# Nanobody recognition of an Aha1-like domain

The target was an Activator of Hsp90 ATPase homologue 1/2-like C-terminal domain-containing protein from Pseudomonadota.

Target sequence: MNVMMKPAGSELILTRDLRAPRERVFAAWTHVEQASAWWVPRDFAPLSCEMDVRPGGAWRRRMRAPDGAVILKHGVYREVVAPERLVFTYITENAAGIVDPETLVSLSFVDLGGGRTRLTLWHSRFETESSRDDHRGGWAGCLERFASFIETD

Starting nanobody, numbered sequentially rather than by an antibody scheme: QVQLQESGGGLVQAGGSLRLSCAASGRTLSIFAMGWFRKAPGKEREFVAAIILQDDSTFYADSVKGRFAFSRDNAKNTVYLQMNSLKPEDTAVYYCVAMRAPGEDRGSEDDYDYWGQGTQVTVSS

Here is the predicted structure of the unmutated complex.
């Protein structure tokens, strides 16, 4: 039974258990050189990544889609609680310059012991199920790359 | 760790009101959501209400919807549950709960990492 329900289409949740200590997992989300290495959907090319990781700091990521379109994602950090919580706003601007409504991402980094971490990504405030589902697909691809990046070859 | 301290329980006549409080201390910035479960004698523990601290969205069990309402003190890591139009079937020990992250199955009692000691609410007929 789901005891914490939101309106349909408003949120997504993805969870990954990672063979890495919580501090390393958190650093991969908060150090620009590390984030640049994994934070791109499958078949997209990263173009730039800027991150001012502090409450009120801005982040921006530009990437090229397989069809050549340039996508901008950006937002503002709201909470930075190393090594256990990262909260930031999330806006997508497509190649035509259309800006999606602002959404909210909260990451929880839970220590499982034994050098393992549970990462939970909560992304909320979607206006439509279509936007939520598009983002779920993108995040799933990013998190597959993240798992490869953070765990040993 | 997080510690949860409930208050505001007591005895009230049917139709009356009570306000429960839950103050969180410790590593409170790690909390994703706070809420309440209750346990009546002879019944399983059941969900009552929850609030997500990141966006203030609230959730209520059908049996209390429209009668119970959340509020919080942003500065004090304290949530309040206003319980109105109380019925004898609301009699239970009420436990404040908190979770660090929601589960992909979206909120069973197993997702709540921290539990208070409970406060008794008794509604007389």
């Amino acid at each position: 039974m789901n005891v914490m329900m939101k309106p349909a289409g408003s949120e997504l949740i993805l969870t990954r258990d990672l063979r890495a200590p919580r501090e390393r997992v958190f650093a991969a989300w908060t150090h620009v050189e590390q984030a640049s290495a994994w934070w791109v959907p499958r078949d997209f090319a990263p173009l730039s990544c800027e991150m001012d990781v502090r409450p009120g700091g801005a982040w921006r990521r530009r990437m090229r889609a397989p069809d050549g379109a340039v996508i901008l994602k950006h937002g503002v950090y709201r909470e930075v609680v190393a090594p256990e919580r990262l909260v930031f706003t999330y806006i997508t601007e497509n190649a035509a310059g259309i800006v999606d409504p602002e959404t909210l991402v909260s990451l929880s980094f839970v220590d499982l012991g034994g050098g393992r971490t549970r990462l939970t990504l909560w992304h909320s405030r979607f206006e439509t199920e279509s936007s939520r589902d598009d983002h779920r697909g993108g995040w799933a691809g990013c998190l597959e790359r993240f798992a490869s990046f953070i765990e040993t070859d | 760790q997080v510690q949860l301290q409930e208050s505001g329980g007591g005895l009230v006549q049917a139709g009356g009101s009570l306000r429960l409080s839950c103050a969180a201390s410790g590593r409170t910035l790690s909390i994703f959501a706070m809420g309440w479960f209750r346990k009546a004698p002879g019944k399983e523990r059941e969900f009552v209400a929850a609030i997500i601290l990141q966006d203030d969205s609230t959730f209520y069990a059908d049996s209390v919807k429209g009668r119970f309402a959340f509020s919080r003190d942003n500065a004090k890591n304290t949530v309040y549950l206003q319980m109105n139009s109380l019925k004898p079937e609301d009699t239970a020990v009420y436990y404040c709960v908190a979770m660090r992250a929601p589960g992909e199955d979206r909120g069973s009692e197993d997702d709540y990492d921290y539990w208070g000691q409970g406060t008794q609410v008794t509604v007389s007929s």

Nothing was measured in the laboratory; every structure and outcome came from computational prediction.

## Trial 1

In silico, mutating the binder's Ser57 to Val, Phe59 to Tyr and Gly103 to Asp sharply lowered predicted affinity. In CDR2, Phe59 had rested against the target's Met4, Met5 and Lys6, with Ser57 grazing Lys6, while Gly103 in CDR3 had brushed target Ile13. The variant had no reliable binding geometry, so the cause remained unclear, and the starting design stayed the current lead.

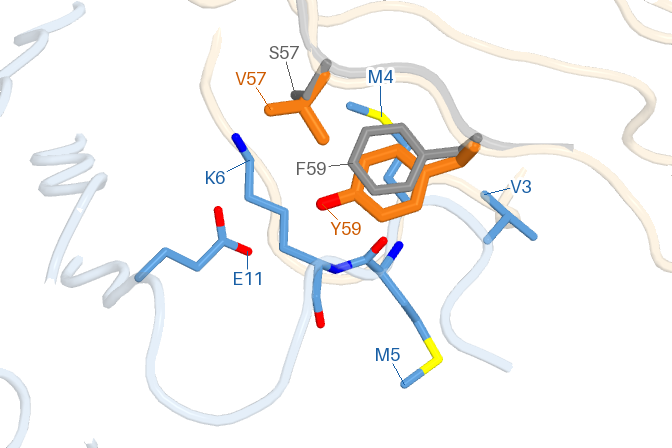
Phe59 to Tyr and Ser57 to Val, overlaid on the earlier pose near target Met4, Met5 and Lys6, with old side chains gray, new ones orange and target residues blue. Throughout, dashed lines are the polar contacts of just the one model drawn; the description keeps to bonds found in a majority of the models.

## Trial 2

With Gln54 to Val, Phe59 to Tyr and Asp105 to Glu, the binder was predicted to outperform the current lead. Gln54 in CDR2 had only skimmed the target's Arg85, Val87, Leu104, Ser106 and Trp122, whereas valine packed against the last four. A compact nonpolar side chain plausibly suited this largely hydrophobic patch, although no mutation was tested alone. Tyr59 retained only target Met4, and position 105 lost its faint contact with target Met1 and Asn2. All three mutations were carried forward.

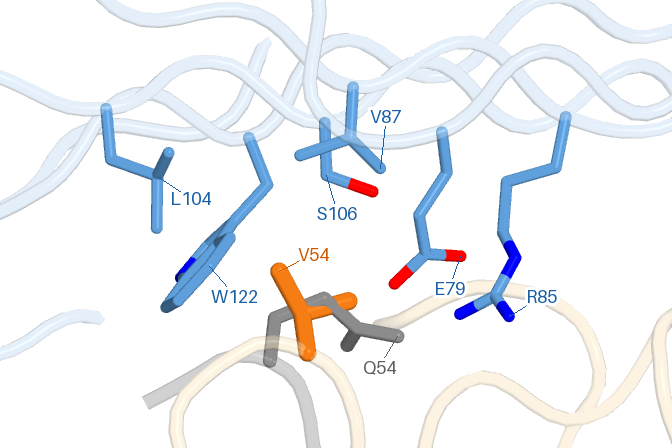
Gln54 to Val beside target Val87, Leu104, Ser106 and Trp122.

## Trial 3

For Ile31 to Phe, Phe32 to Met and Gly107 to Ala, predicted binding worsened greatly. In CDR1, Ile31 had made a backbone hydrogen bond with target Arg85, and Phe32 had lain against target Met5 and Trp122. Gly107 in CDR3 had been marginal. Losing an aromatic partner for the tryptophan may have mattered, but no dependable complex emerged to show it.

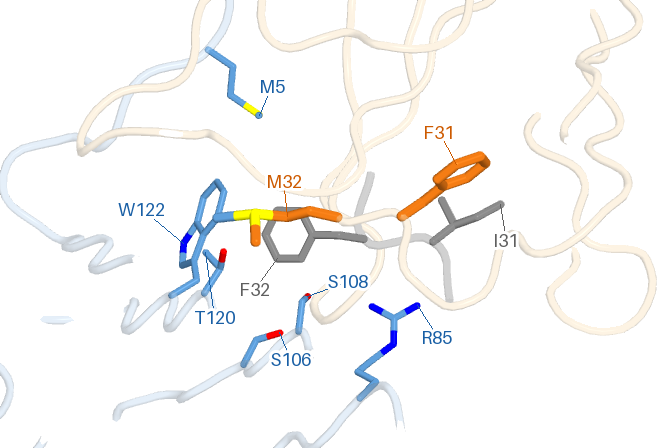
Phe32 to Met and Ile31 to Phe near target Met5, Arg85 and Trp122.

## Trial 4

Changing Ala33 to Ile, Tyr59 to Ser and Arg106 to Leu greatly reduced modelled binding. Ile33 in CDR1 only grazed target Met5, and Ser59 lacked the ring that had covered target Met4. Leu106 in CDR3, unlike the disengaged arginine, packed against target Val3 and Met5 and bonded to the Val3 backbone. However, binder Ala101 and Pro102 lost their packing with target Thr120 and Ile13, respectively. The losses apparently outweighed the gains.

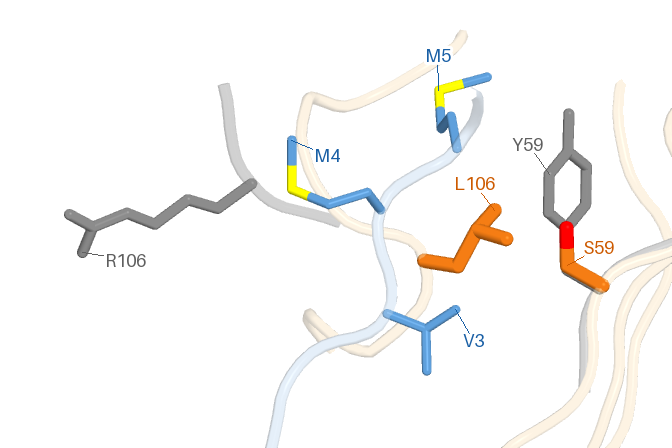
Arg106 to Leu and Tyr59 to Ser near target Val3, Met4 and Met5, with the old binder overlaid on the new pose.

## Trial 5

The computed effect of Leu29 to Ile, Pro102 to Ile and Gly103 to Val was strongly unfavorable. Ile29 in CDR1 preserved the contacts with target Val81 and Arg85, and Val103 still only brushed target Ile13. Ile102 in CDR3 gave up the proline's packing on Ile13 but reached target Ser106, Leu107 and Ser108. The binder shifted, and its Arg100 lost a backbone hydrogen bond to target Ser108 and packing with Val110. Replacing proline and glycine, which both shape backbones, may have distorted the loop.

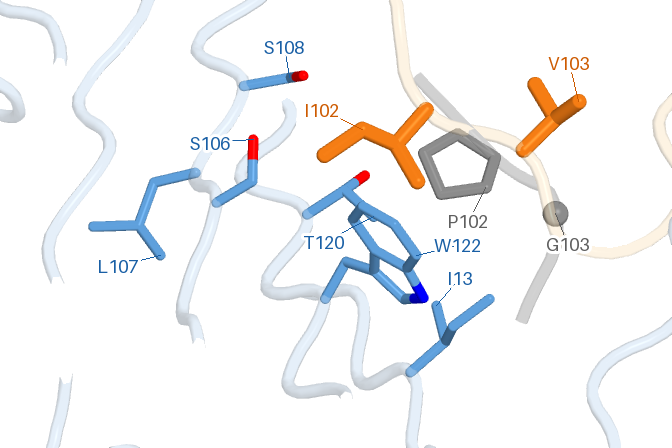
Pro102 to Ile and Gly103 to Val near target Ile13, Ser108, Thr120 and Trp122.

## Trial 6

Predicted engagement by the variant carrying Leu29 to Phe, Asp55 to Leu and Gly103 to Asn waned steeply. Leu29 had fitted against target Val81, where a ring might have been too bulky. Asp55 in CDR2 had lightly touched target Leu104, Trp122, Ser124 and Arg125, and Gly103 had skimmed Ile13. Without a credible pose, the mutations could not be disentangled.

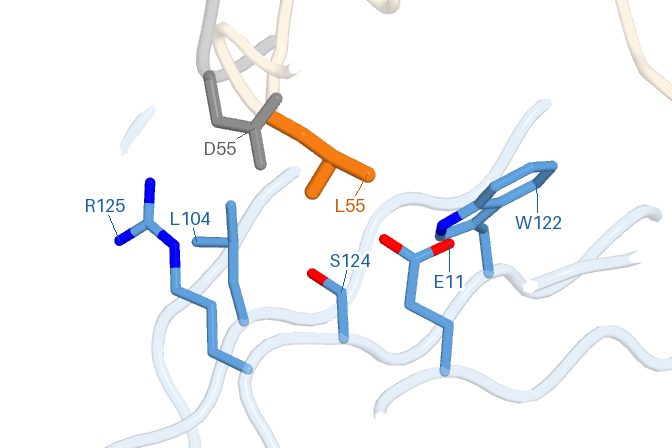
Asp55 to Leu near target Leu104, Trp122, Ser124 and Arg125.

## Trial 7

Mutating Ile31 to Leu, Pro102 to Leu and Tyr112 to Arg was expected to lower affinity substantially. Ile31 had bonded through the backbone to target Arg85, and Pro102 had nestled against target Ile13, Thr120 and Trp122. Tyr112 in CDR3 had no lasting partner. The variant could not be placed with confidence, though proline's rigidity may again have been missed.

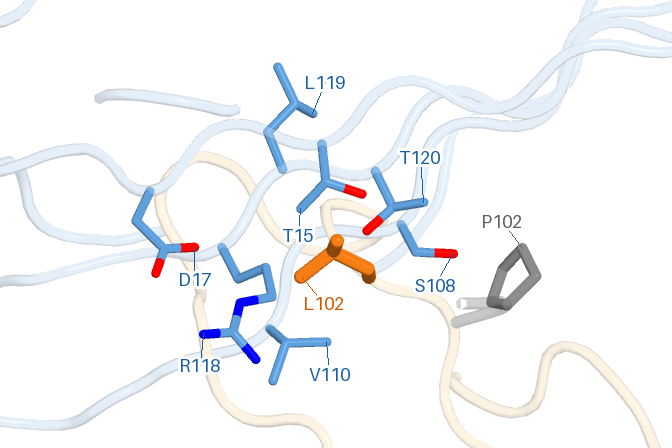
Pro102 to Leu, overlaid on the earlier pose, with target Ser108, Val110 and Thr120.

## Trial 8

With Glu105 to Asn, Gly107 to Tyr and Tyr112 to Leu, the binder far outperformed the current lead in the prediction. These CDR3 positions had previously made little or no contact. Tyr107 now packed against target Met5, Lys6, Pro7, Glu11 and Ile13, hydrogen-bonded to Glu11 and Trp122, and paired its backbone with Met4 and Met5. Tyrosine, a broad ring with a polar tip, seemed well matched to this mixed surface.

Asn105 formed a backbone-to-backbone hydrogen bond with target Ile13, and Leu112 packed against target Met4. As the pose shifted, binder Pro102 left target Trp122, while framework Phe37 met Met4, and framework Phe47 and CDR2 Ala50 met Met5. The credit belonged to the three mutations jointly, and this variant became the current lead.

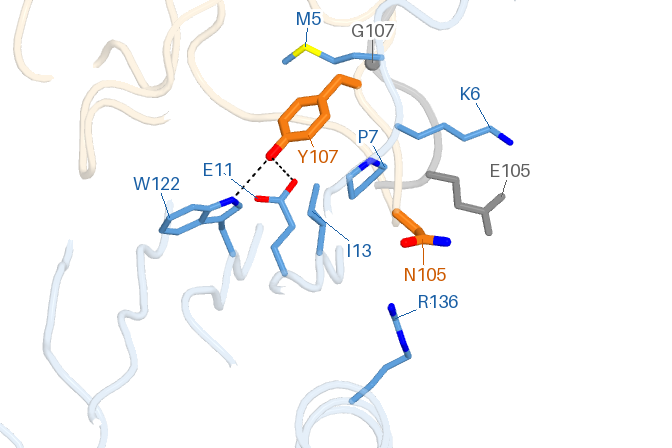
Gly107 to Tyr and Glu105 to Asn among target Met5, Pro7, Glu11, Ile13 and Trp122.

## Trial 9

For Arg106 to Gly, Tyr107 to Asp and Asp110 to Glu, modelled binding deteriorated severely, leaving no trustworthy pose. Arg106 had leaned on target Met1, and Asp110 in CDR3 had grazed Met1 and Asn2. Aspartate at 107 could hardly have replaced the ring's packing, and its charge might have repelled target Glu11.

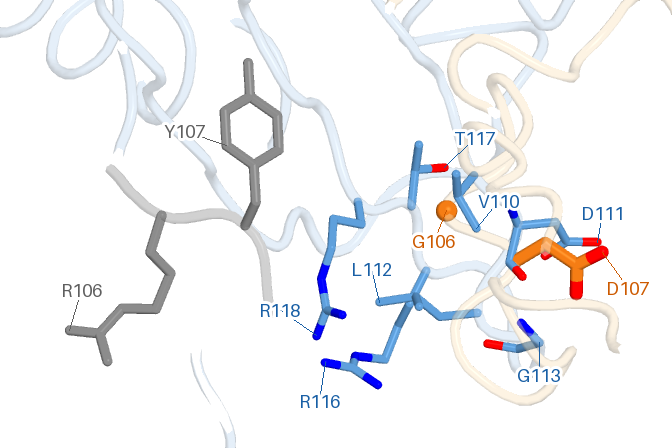
Tyr107 to Asp and Arg106 to Gly, overlaid on the earlier pose, with target Val110, Asp111 and Arg118.

## Trial 10

Changing Ile52 to Phe, Glu104 to Trp and Asp110 to Trp drastically reduced predicted binding. Ile52 in CDR2 had contacted target Trp122, and Asp110 had been peripheral. Glu104 in CDR3 had packed against target Leu14 and hydrogen-bonded to the Thr15 backbone. Three larger aromatic residues may have crowded the interface, but the pose was too uncertain to tell.

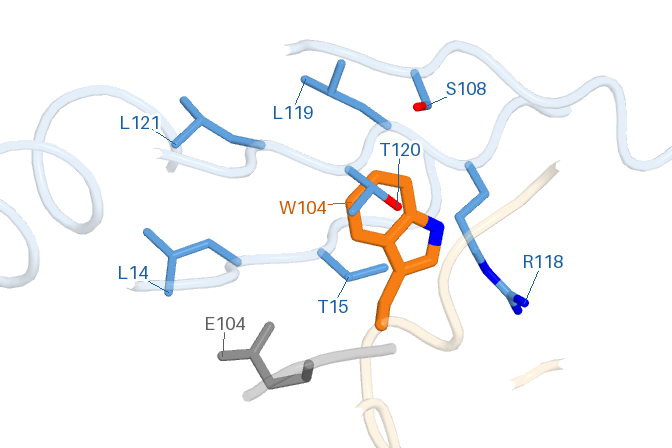
Glu104 to Trp, overlaid on the earlier pose, with target Leu14, Thr15 and Thr120.

## Trial 11

The computed effect of Arg27 to His, Phe32 to His and Ser108 to Gln was highly unfavorable. In CDR1, the shorter, mostly neutral His27 lost the salt bridge to target Glu84, although His32 still packed against target Trp122. In CDR3, Gln108 lost serine's hydrogen bond to the target's Asn2 backbone. Binder Asn105 also lost its bond to target Ile13, and Tyr107 its contact with target Pro7, suggesting that the disturbance had spread.

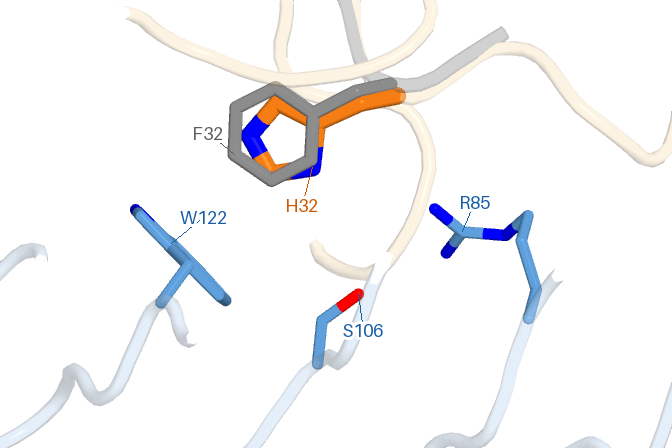
Phe32 to His near target Arg85, Ser106 and Trp122.

## Trial 12

Modelled engagement by the variant with Ala101 to Pro, Asn105 to Ser and Tyr107 to Asp fell away markedly, and no convincing complex formed. Ala101 had sat against target Thr120, and Asn105 had paired with the target's Ile13 backbone, as serine in principle could. Removing the Tyr107 ring was a likely cause, though the added proline might also have strained CDR3.

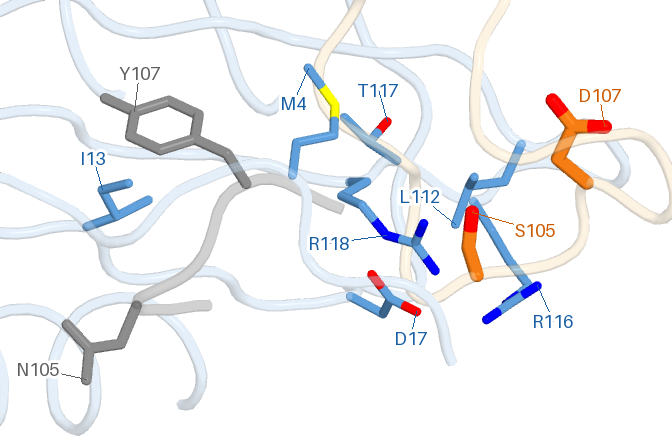
Tyr107 to Asp and Asn105 to Ser, overlaid on the earlier pose, with target Met4, Ile13 and Arg118.

## Trial 13

In silico, Asp55 to Gly, Gly103 to Leu and Glu104 to Asn lowered affinity considerably. Asp55 had by then been packing against target Trp122, Gly103 had skirted target Ile13 and Thr15, and Glu104 had held Leu14 and Thr15. The pose was unresolved, but every variant replacing Gly103 had fared badly, hinting that the loop needed glycine's conformational freedom.

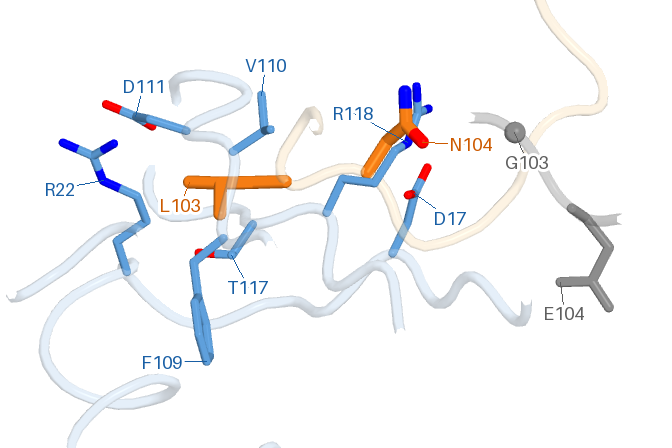
Glu104 to Asn and Gly103 to Leu, overlaid on the earlier pose, with target Asp17, Val110 and Arg118.

## Trial 14

With Asp55 to Ser, Glu104 to Gly and Arg106 to Ser, the binder was predicted to fall far short of the current lead. The mutations shortened side chains that had reached the target's Trp122, Leu14 and Thr15, and Met1, respectively. Cumulative loss of contact was plausible, but no secure pose supported it.

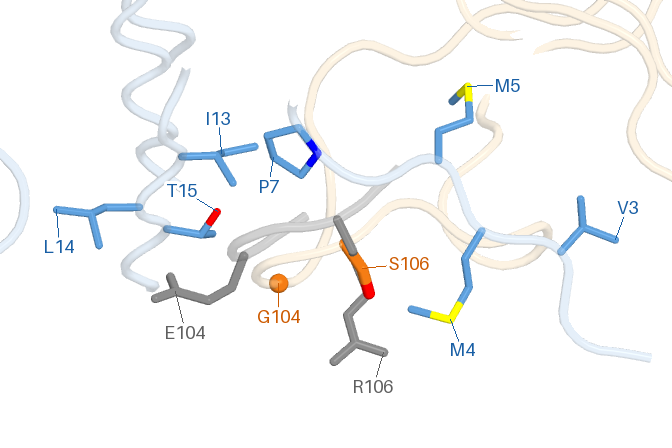
Glu104 to Gly and Arg106 to Ser near target Ile13, Leu14 and Thr15.

## Trial 15

For Leu29 to Val, Pro102 to His and Tyr107 to Leu, predicted binding worsened profoundly. Leu29 had contacted target Val81, and Pro102 target Ile13 and Thr120. Leucine at 107 remained hydrophobic but lacked tyrosine's ring and hydroxyl. With the binder's placement uncertain, no single mutation could be blamed.

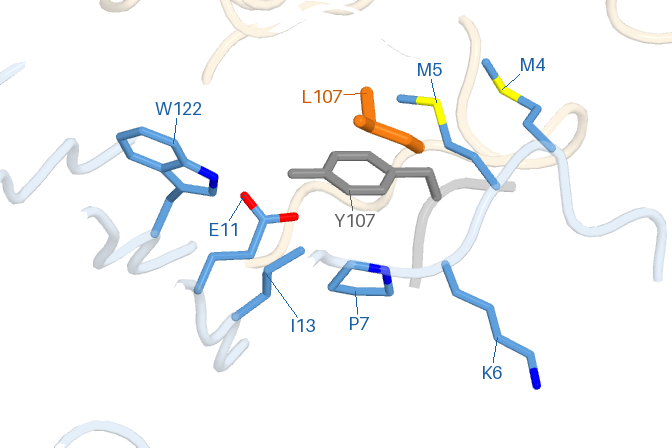
Tyr107 to Leu, overlaid on the earlier pose, with target Met5, Glu11, Ile13 and Trp122.

## The resulting design

The best design came from trial 8 and had a confidently modelled interface. It was predicted to bind far better than the start, from which it differed by Gln54 to Val, Phe59 to Tyr, Asp105 to Asn, Gly107 to Tyr and Tyr112 to Leu.

Final sequence: QVQLQESGGGLVQAGGSLRLSCAASGRTLSIFAMGWFRKAPGKEREFVAAIILVDDSTYYADSVKGRFAFSRDNAKNTVYLQMNSLKPEDTAVYYCVAMRAPGENRYSEDDLDYWGQGTQVTVSS

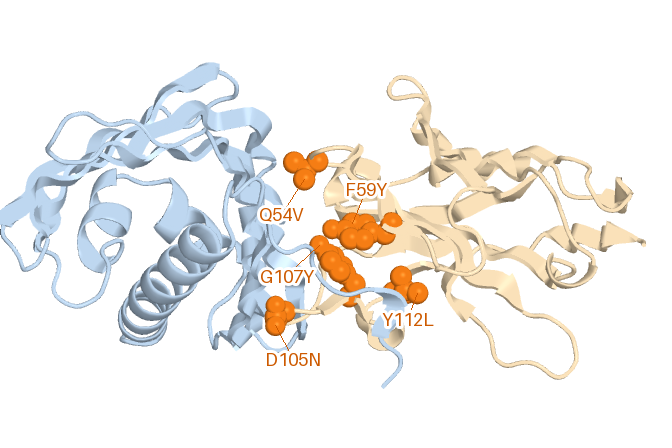
The final complex, with the target pale blue, the binder pale orange and side chains differing from the start as orange spheres.

## What the target wanted

The predictions favored a CDR3 hydrogen-bonded to the target's N-terminal backbone, with binder Tyr107 offering both a ring and a hydroxyl near target Met5, Glu11, Ile13 and Trp122. They also favored nonpolar cover for target Met4 and Met5 from binder Phe37, Phe47, Ala50, Tyr59 and Leu112, with Tyr59 also hydrogen-bonding to Glu11. Binder Phe32, Ile52 and the compact Val54 surrounded target Trp122. Binder Arg27 supplied a positive charge for target Glu84, Leu29 an aliphatic partner for Val81, and Glu104 a hydrogen-bond acceptor for the Thr15 backbone.

The predictions disfavored variants that replaced binder Leu29, Asp55, Pro102, Gly103 or Glu104, or removed the ring at 59 or 107. Because mutations always came in threes, these warnings applied to combinations, and no position was shown to be indispensable on its own.